An antibody Fv against the ribosome-associated translation inhibitor RaiA

How does an antibody recognize a surface that is greasy and charged at once? Our site on RaiA, from candidate phyla bacteria, displays a phenylalanine and a methionine among acidic side chains, with an arginine on a nearby loop. Burying nonpolar surface is generally favorable, but a charge that loses its water needs a partner in return. The complexes we will discuss are modeled, and every binding outcome is a prediction drawn from them.

Here is the target: MNIKITGKHLEISPEIKNFIEESLKHIEKFEHNVMDCEVIIELNGRRYKVEIDVDVKKHRFVSSDESYDLMTSIDKAIDKMKTQLKKFEEKKHDR

And here is the starting Fv: VH: QVQLVQSGAEVKKPGSSVKVSCKASGGTFIYVFMHWVRQAPGQGLEWIGRIYPEDGETNYNQKFKGRATITADKSTSTAYMELSSLRSEDTAVYYCARDMVDLPTTMSYWGQGTLVTVSS VL: QIQLTQSPSSLSASVGDRVTITCSASSSVKAVYWYQQKPGKAPKAWIYYTSFLMSGVPSRFSGSGSGTDYTLTISSLQPEDFATYYCQQYYNGLVTFGGGTKVEIK

This is the structural model for those sequences.
């Protein structure tokens, strides 16, 4: 899985890069067809908005979360993405 | 490179007040929390409170509410912690500590500490 | 409000030993953070968000846990690991430290 991390109005530390990459390994193990993942982190005032875009062949999934704690925003955005990918896999198997 | 330089050691009498300063350099001062943490001789770390210098919002450990006042001066990039009604058990090293901008809640940068001694 | 209890308060171990330090919260927390402090020095951030090592921290250190129970483990103790280790949590703008665990090398 190719992961691109972009910070808007903040510099992304090695610690945050490592956290995102490790947390996204669970998505890769869950869905082998994930090719590209883009994570956009934006700081406005005290609010950290995290958007995650995942490409699975001809399908694009988007999740986001925003809070005063970057780690919380990352975790919640990833959980929302896991839910979408799980539903997508269930529909594939129902065919 | 982020650096936090604190004011020098102080000797105080019971009932008086102390104000410790922490001057920041090498990074943002305004858009990140600054914390104050103390450590009595041979004891553990005790969080006093924090401030967000941009708007002056503070949070305090309940133990220190009414006695501790944390402030920041944006023009000098300096945070202050004032502790009033000093007692002998307030003898401690007082640290300022700052979060990383993208890793809040983790005190990643620490000052050298300021020894405050309260004795008769 | 949330209390963190560290155990043991101190320990003595030999180079190469596996060392485990525990941190128990009075109520459930999302994550804990660990600090290393050597005598006469300010603490250093060591492990963030339960299990992630700060840059420069040796891979013999690990963190784990969830809910109320968290651990810091040193897989093979080295002489430079002599220090006191503190856990920390964050909730609703408030920070709490554990009481610390002093690790001594025999």

Numbering runs sequentially along each chain, without an antibody numbering scheme, and binder residues are labeled heavy or light.

At the start, heavy Y52, D55 and E57 in CDR-H2 gather around target R46. CDR-H3 reaches target S13, E15, I16, Y48 and M71, while CDR-L2 and the adjoining framework lie against the helices bearing target E15, F19 and D75. This design is our first baseline, and any variant that improves on the baseline replaces it.

We begin with heavy Y52D in CDR-H2, heavy L103M and P104R in CDR-H3, and light M54E in CDR-L2. This variant is predicted to be a far worse binder than the baseline. The original residues all provide packing: heavy Y52 against target R46, heavy L103 against target E15 and M71, heavy P104 against target Y48, and light M54 against target E15. The variant cannot be placed reliably, so we can only suspect that adding charges to these surfaces is costly, especially an acid beside target E15.

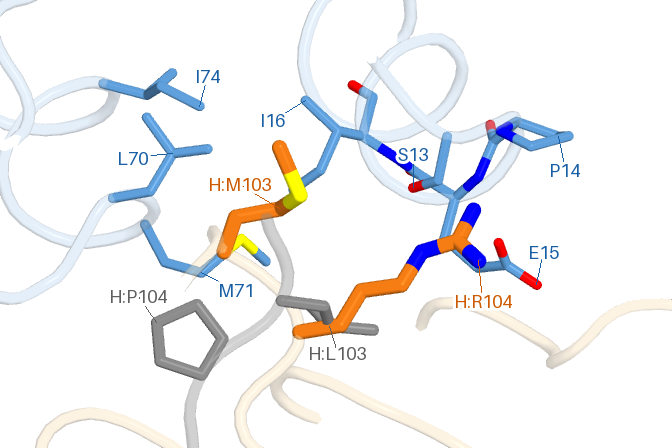
Heavy L103M and P104R are overlaid on the baseline pose near target E15, I16 and M71, with old side chains gray, new ones orange and target residues blue. Only one of the repeated predictions is pictured each time, with dashes for its possible hydrogen bonds; some don't hold up in repeat predictions, and the text doesn't count them.

Next come heavy M100H in CDR-H3 and light F52V in CDR-L2. Predicted affinity goes down sharply. Heavy M100 only grazes target S13 and E15, whereas light F52 rests on target F19 and E22. Valine may be too short to cover that patch, but with no trustworthy pose and both substitutions made together, the cause stays open.

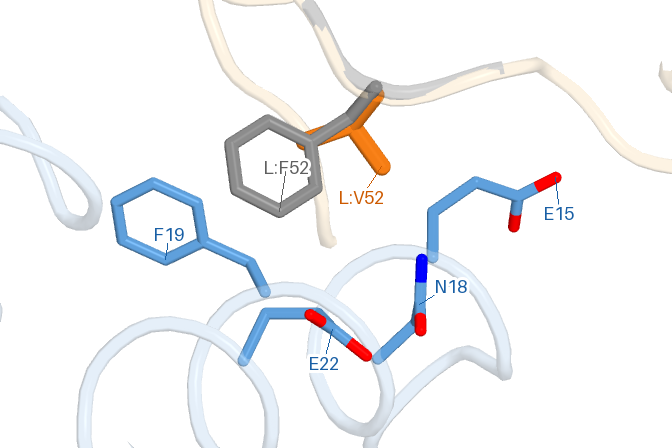
Light F52V is overlaid on the baseline pose beside target F19 and E22.

Now take light K30E in CDR-L1 with light Y48G in the framework. In the model, this pair appears to compromise binding severely. Light K30 merely brushes target T72, but light Y48 hydrogen bonds to the backbone of target E15 and packs against target E15 and M71. The variant has no convincing pose, plausibly because glycine removes that entire side chain.

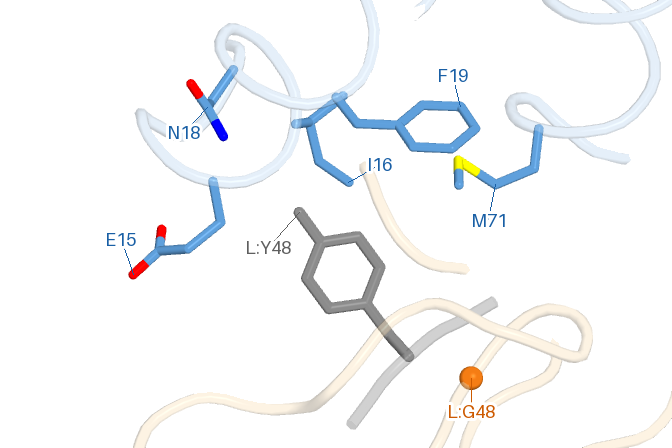
Light Y48G is shown with target E15, F19 and M71.

We turn to heavy F33Y in CDR-H1 and heavy T105S in CDR-H3. Against the baseline, the prediction is better. Phenylalanine scarcely reaches target R46, while tyrosine packs against it and forms a hydrogen bond. Heavy position 105 has no stable contact either way. The added hydroxyl is a tempting explanation, although the pair is never separated. We carry both into the new baseline.

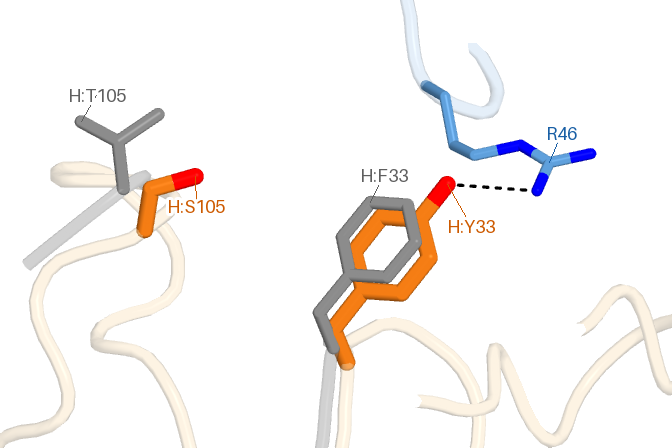
Heavy F33Y and T105S are shown with target R46.

The next variant combines heavy Y52D with light Y48K, M54Y and, in CDR-L3, Y90R. It is expected to be a much poorer binder than the baseline. It replaces the ring against target R46, the ring against target E15 and M71, the methionine against target E15, and a tyrosine that in this baseline hydrogen bonds to target D69. No dependable pose emerges. Trading so much aromatic surface for charge may be the trouble.

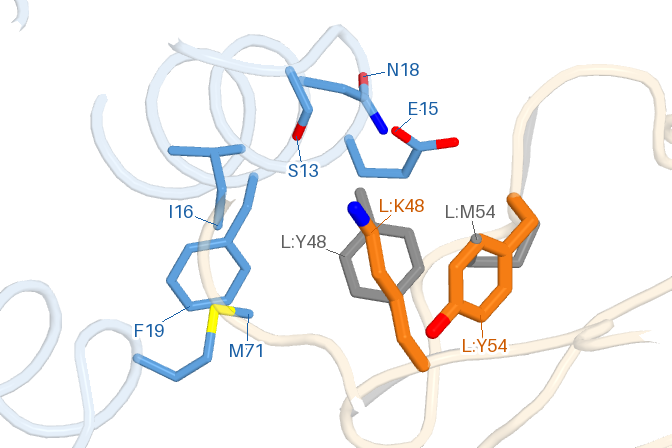
Light Y48K and M54Y are overlaid on the baseline pose near target E15, F19 and M71.

Consider light Y49H and M54N, both in CDR-L2. Computed affinity falls steeply. Histidine keeps the tyrosine's packing against target F19 and M71 but loses its packing and hydrogen bond with target D75. Asparagine hardly meets target E15, where methionine had packed. Hydrogen bonds from light S55 to target E15 and from heavy Y33 to target R46 also disappear, and new packing of heavy V101 against target L10 apparently cannot compensate.

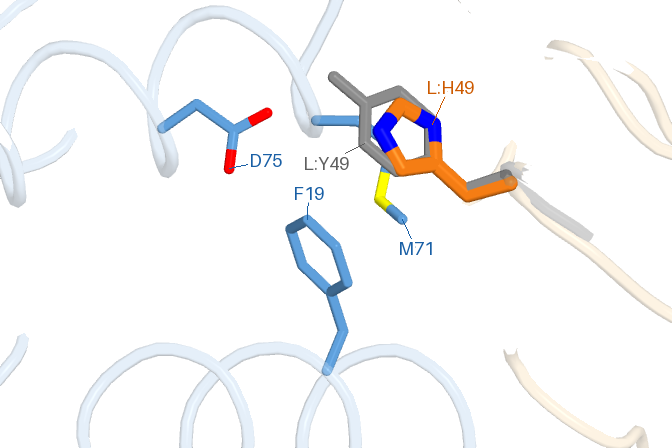
Light Y49H is shown with target F19, M71 and D75.

Now we have heavy Y33L and Y52W with light Y49F and Y90H. These appear to weaken modeled binding. Heavy W52 packs against target G45 and R46, and light H90 preserves the hydrogen bond to target D69. However, heavy L33 lets go of target R46, and the like charge of heavy R50 now sits near that arginine. Light F49 still covers target F19 and M71 but, lacking a hydroxyl, loses target D75. Either region could account for the decline.

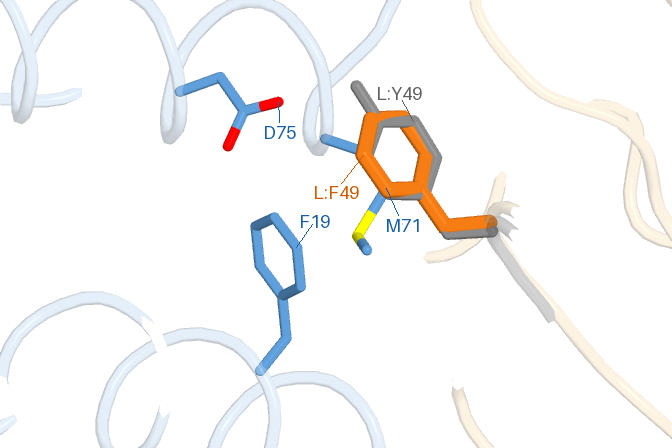
Light Y49F is shown beside target F19, M71 and D75.

Next are heavy P104F in CDR-H3 and light S55H in CDR-L2. Compared with the baseline, the computed result is worse. Phenylalanine packs against target Y48 as proline does, so its bulk finds no new partner. Histidine retains the backbone hydrogen bond to target E15 but loses the one from serine's hydroxyl, and light Y48 slips off target M71. A small hydroxyl may simply fit this glutamate better.

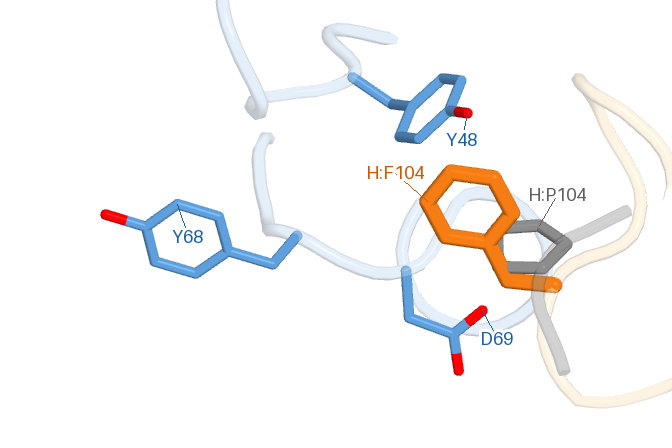
Heavy P104F is shown with target Y48, Y68 and D69.

Back in CDR-L2, we try light Y49W and F52S. The variant is predicted to be a weaker binder than the baseline. Tryptophan packs against target F19, M71 and D75, yet misses tyrosine's hydrogen bond to the aspartate. Serine gives up target E22 and only skims target F19. It seems that a larger ring at one position does not repay these losses.

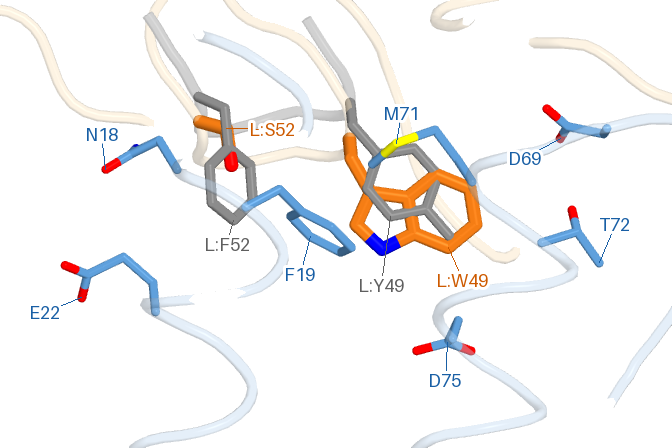
Light Y49W and F52S are shown with target F19, E22, M71 and D75.

Then we pair heavy D55W in CDR-H2 with light M54N. Predicted affinity goes down. Tryptophan exchanges a salt bridge with target R46 for packing against target G45 and R46. Light N54 loses hold of target E15, and light S55 again loses its hydrogen bonds there. That repetition suggests that methionine helps seat its neighbor.

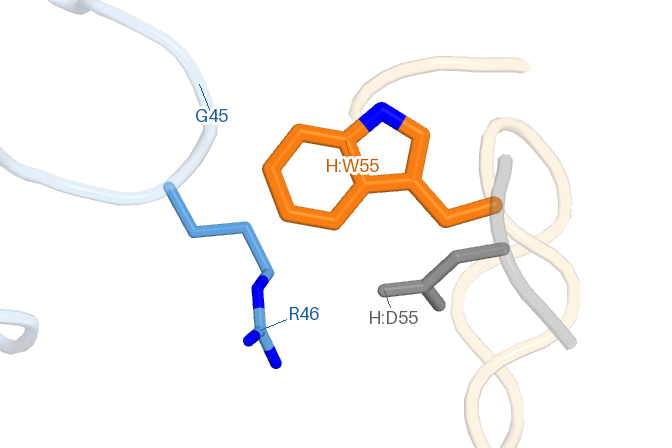
Heavy D55W is shown with target G45 and R46.

Now take heavy E54D in CDR-H2, heavy V101Q and T106E in CDR-H3, and light F52Y. Together they appear to boost modeled binding. Heavy Q101 keeps valine's backbone hydrogen bond to target Y48, and its longer side chain packs against target L10 and L43. Light Y52 preserves the ring against target F19 and E22, while heavy positions 54 and 106 make no lasting contact before or after.

Elsewhere, light Y48 gains a hydrogen bond to target N18 and heavy E57 packs against target R46, although heavy Y33 loses its hydrogen bond and heavy L103 leaves target E15. Glutamine's reach is a plausible contributor, but we cannot credit it alone. All four substitutions enter the baseline.

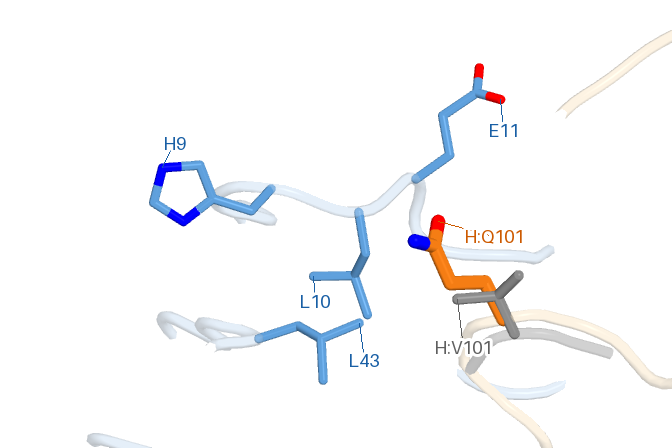
Heavy V101Q is shown with target L10 and L43.

From here we make light Y49L and Y52L. Against the new baseline, the prediction is far worse. Both tyrosines lie against target F19, with light Y49 also engaging target M71 and D75, and light Y52 target E22. The variant's placement is uncertain. Leucine offers neither a flat ring nor a hydroxyl, so hydrophobicity alone is probably insufficient here.

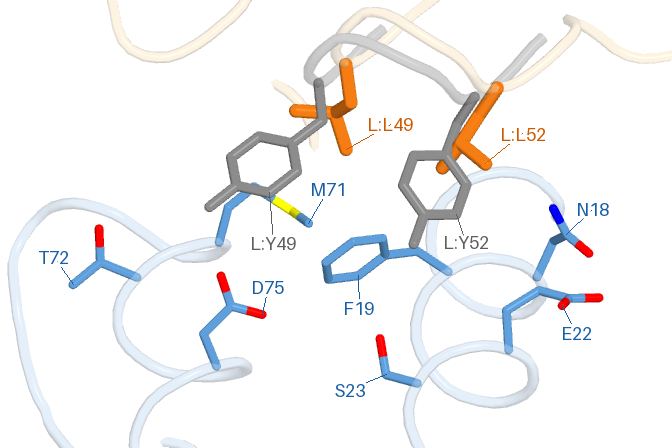
Light Y49L and Y52L are shown with target F19, E22, M71 and D75.

Another variant carries heavy D102P and P104G in CDR-H3 with light Y52T and S55M. It is expected to bind far less well than the baseline. Heavy D102 hydrogen bonds to both the backbone and side chain of target S13, which proline's side chain cannot do. The rings against target Y48 and F19 go too, while light S55 only brushes target P14 and E15 in this baseline. Proline and glycine might also reshape CDR-H3, but there is no reliable pose to tell us.

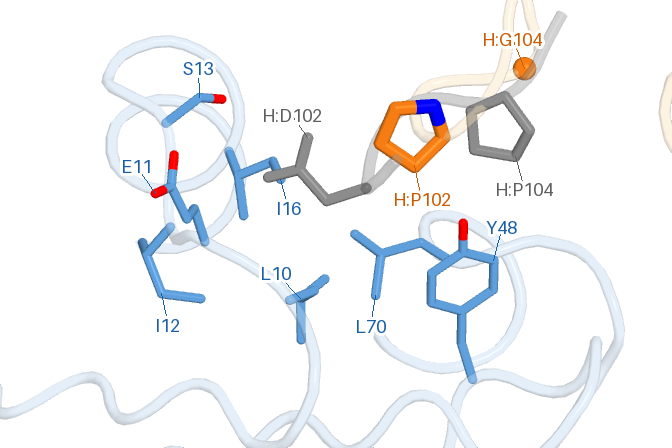
Heavy D102P and P104G are shown with target S13, I16 and Y48.

Consider heavy D99N in CDR-H3 with light Y90V in CDR-L3. Predicted affinity goes up. Neither position holds a steady target contact in the baseline or the variant, so direct contacts do not explain this. The effect may be indirect: heavy L103 gains packing against target E15 and I16, and heavy S105 hydrogen bonds to target D69, though light Y48 loses its bond to target N18. Both substitutions join the baseline.

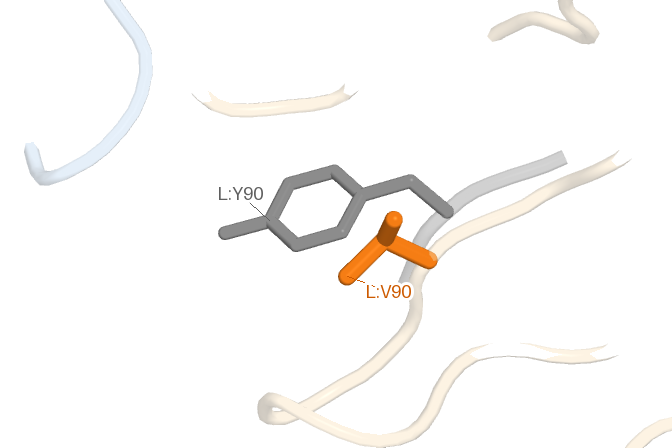
Light Y90V is shown, with no target residue close enough to draw.

Now we make heavy Y52E and light M54L. In the model, they appear to compromise binding badly. Glutamate still packs against target R46 but forms no salt bridge, and tyrosine's hydrogen bond to the backbone of target G45 is gone. Leucine still packs against target E15, yet light S55 loses its hydrogen bonds there. Heavy Q101 also leaves target L10, while heavy Y31 picks up target G45. Keeping local packing seems insufficient when the surrounding hydrogen bonds are lost.

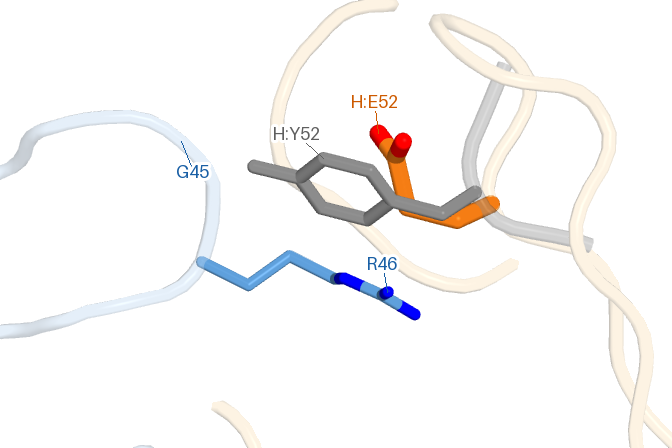
Heavy Y52E is shown with target G45 and R46.

Our best design therefore carries heavy F33Y, E54D, D99N, V101Q, T105S and T106E, with light F52Y and Y90V. It is predicted to bind far better than the start, and its interface is modeled with confidence.

Here is its sequence: VH: QVQLVQSGAEVKKPGSSVKVSCKASGGTFIYVYMHWVRQAPGQGLEWIGRIYPDDGETNYNQKFKGRATITADKSTSTAYMELSSLRSEDTAVYYCARNMQDLPSEMSYWGQGTLVTVSS VL: QIQLTQSPSSLSASVGDRVTITCSASSSVKAVYWYQQKPGKAPKAWIYYTSYLMSGVPSRFSGSGSGTDYTLTISSLQPEDFATYYCQQVYNGLVTFGGGTKVEIK

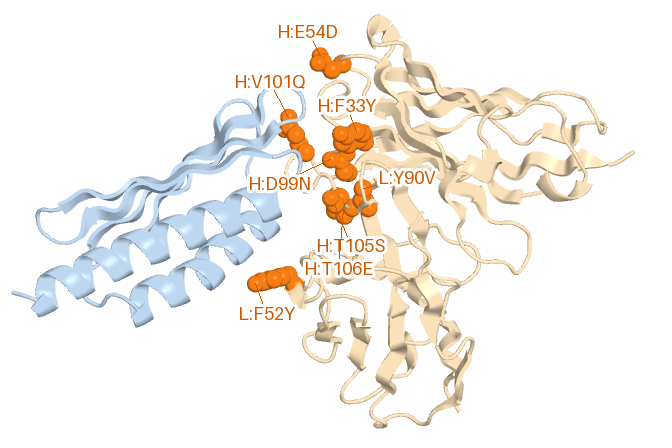
The whole final complex shows the target in pale blue, the binder in pale orange, and side chains that differ from the start as orange spheres.

So what does this target want? Because substitutions always come in groups, our preferences for single positions are inferences. Around target R46, the predictions favor tyrosines at heavy 33 and 52 for packing, with acids at heavy 55 and 57 for salt bridges. Along CDR-H3, they favor heavy Q101 reaching target L10 and L43, heavy D102 bonding to target S13, nonpolar heavy L103 and P104 against target M71 and Y48, and the small hydroxyl of heavy S105 beside target D69.

On the helices, they favor aromatic rings: light Y48 against target E15 and M71, light Y49 covering target F19 while bonding to target D75, and phenylalanine or tyrosine at light 52. Light M54 and S55 complete the hold on target E15. They disfavor an acid at heavy 52, replacing these light-chain rings with small or aliphatic side chains, and any exchange that keeps the packing but sacrifices the hydrogen bonds to target E15 or D75.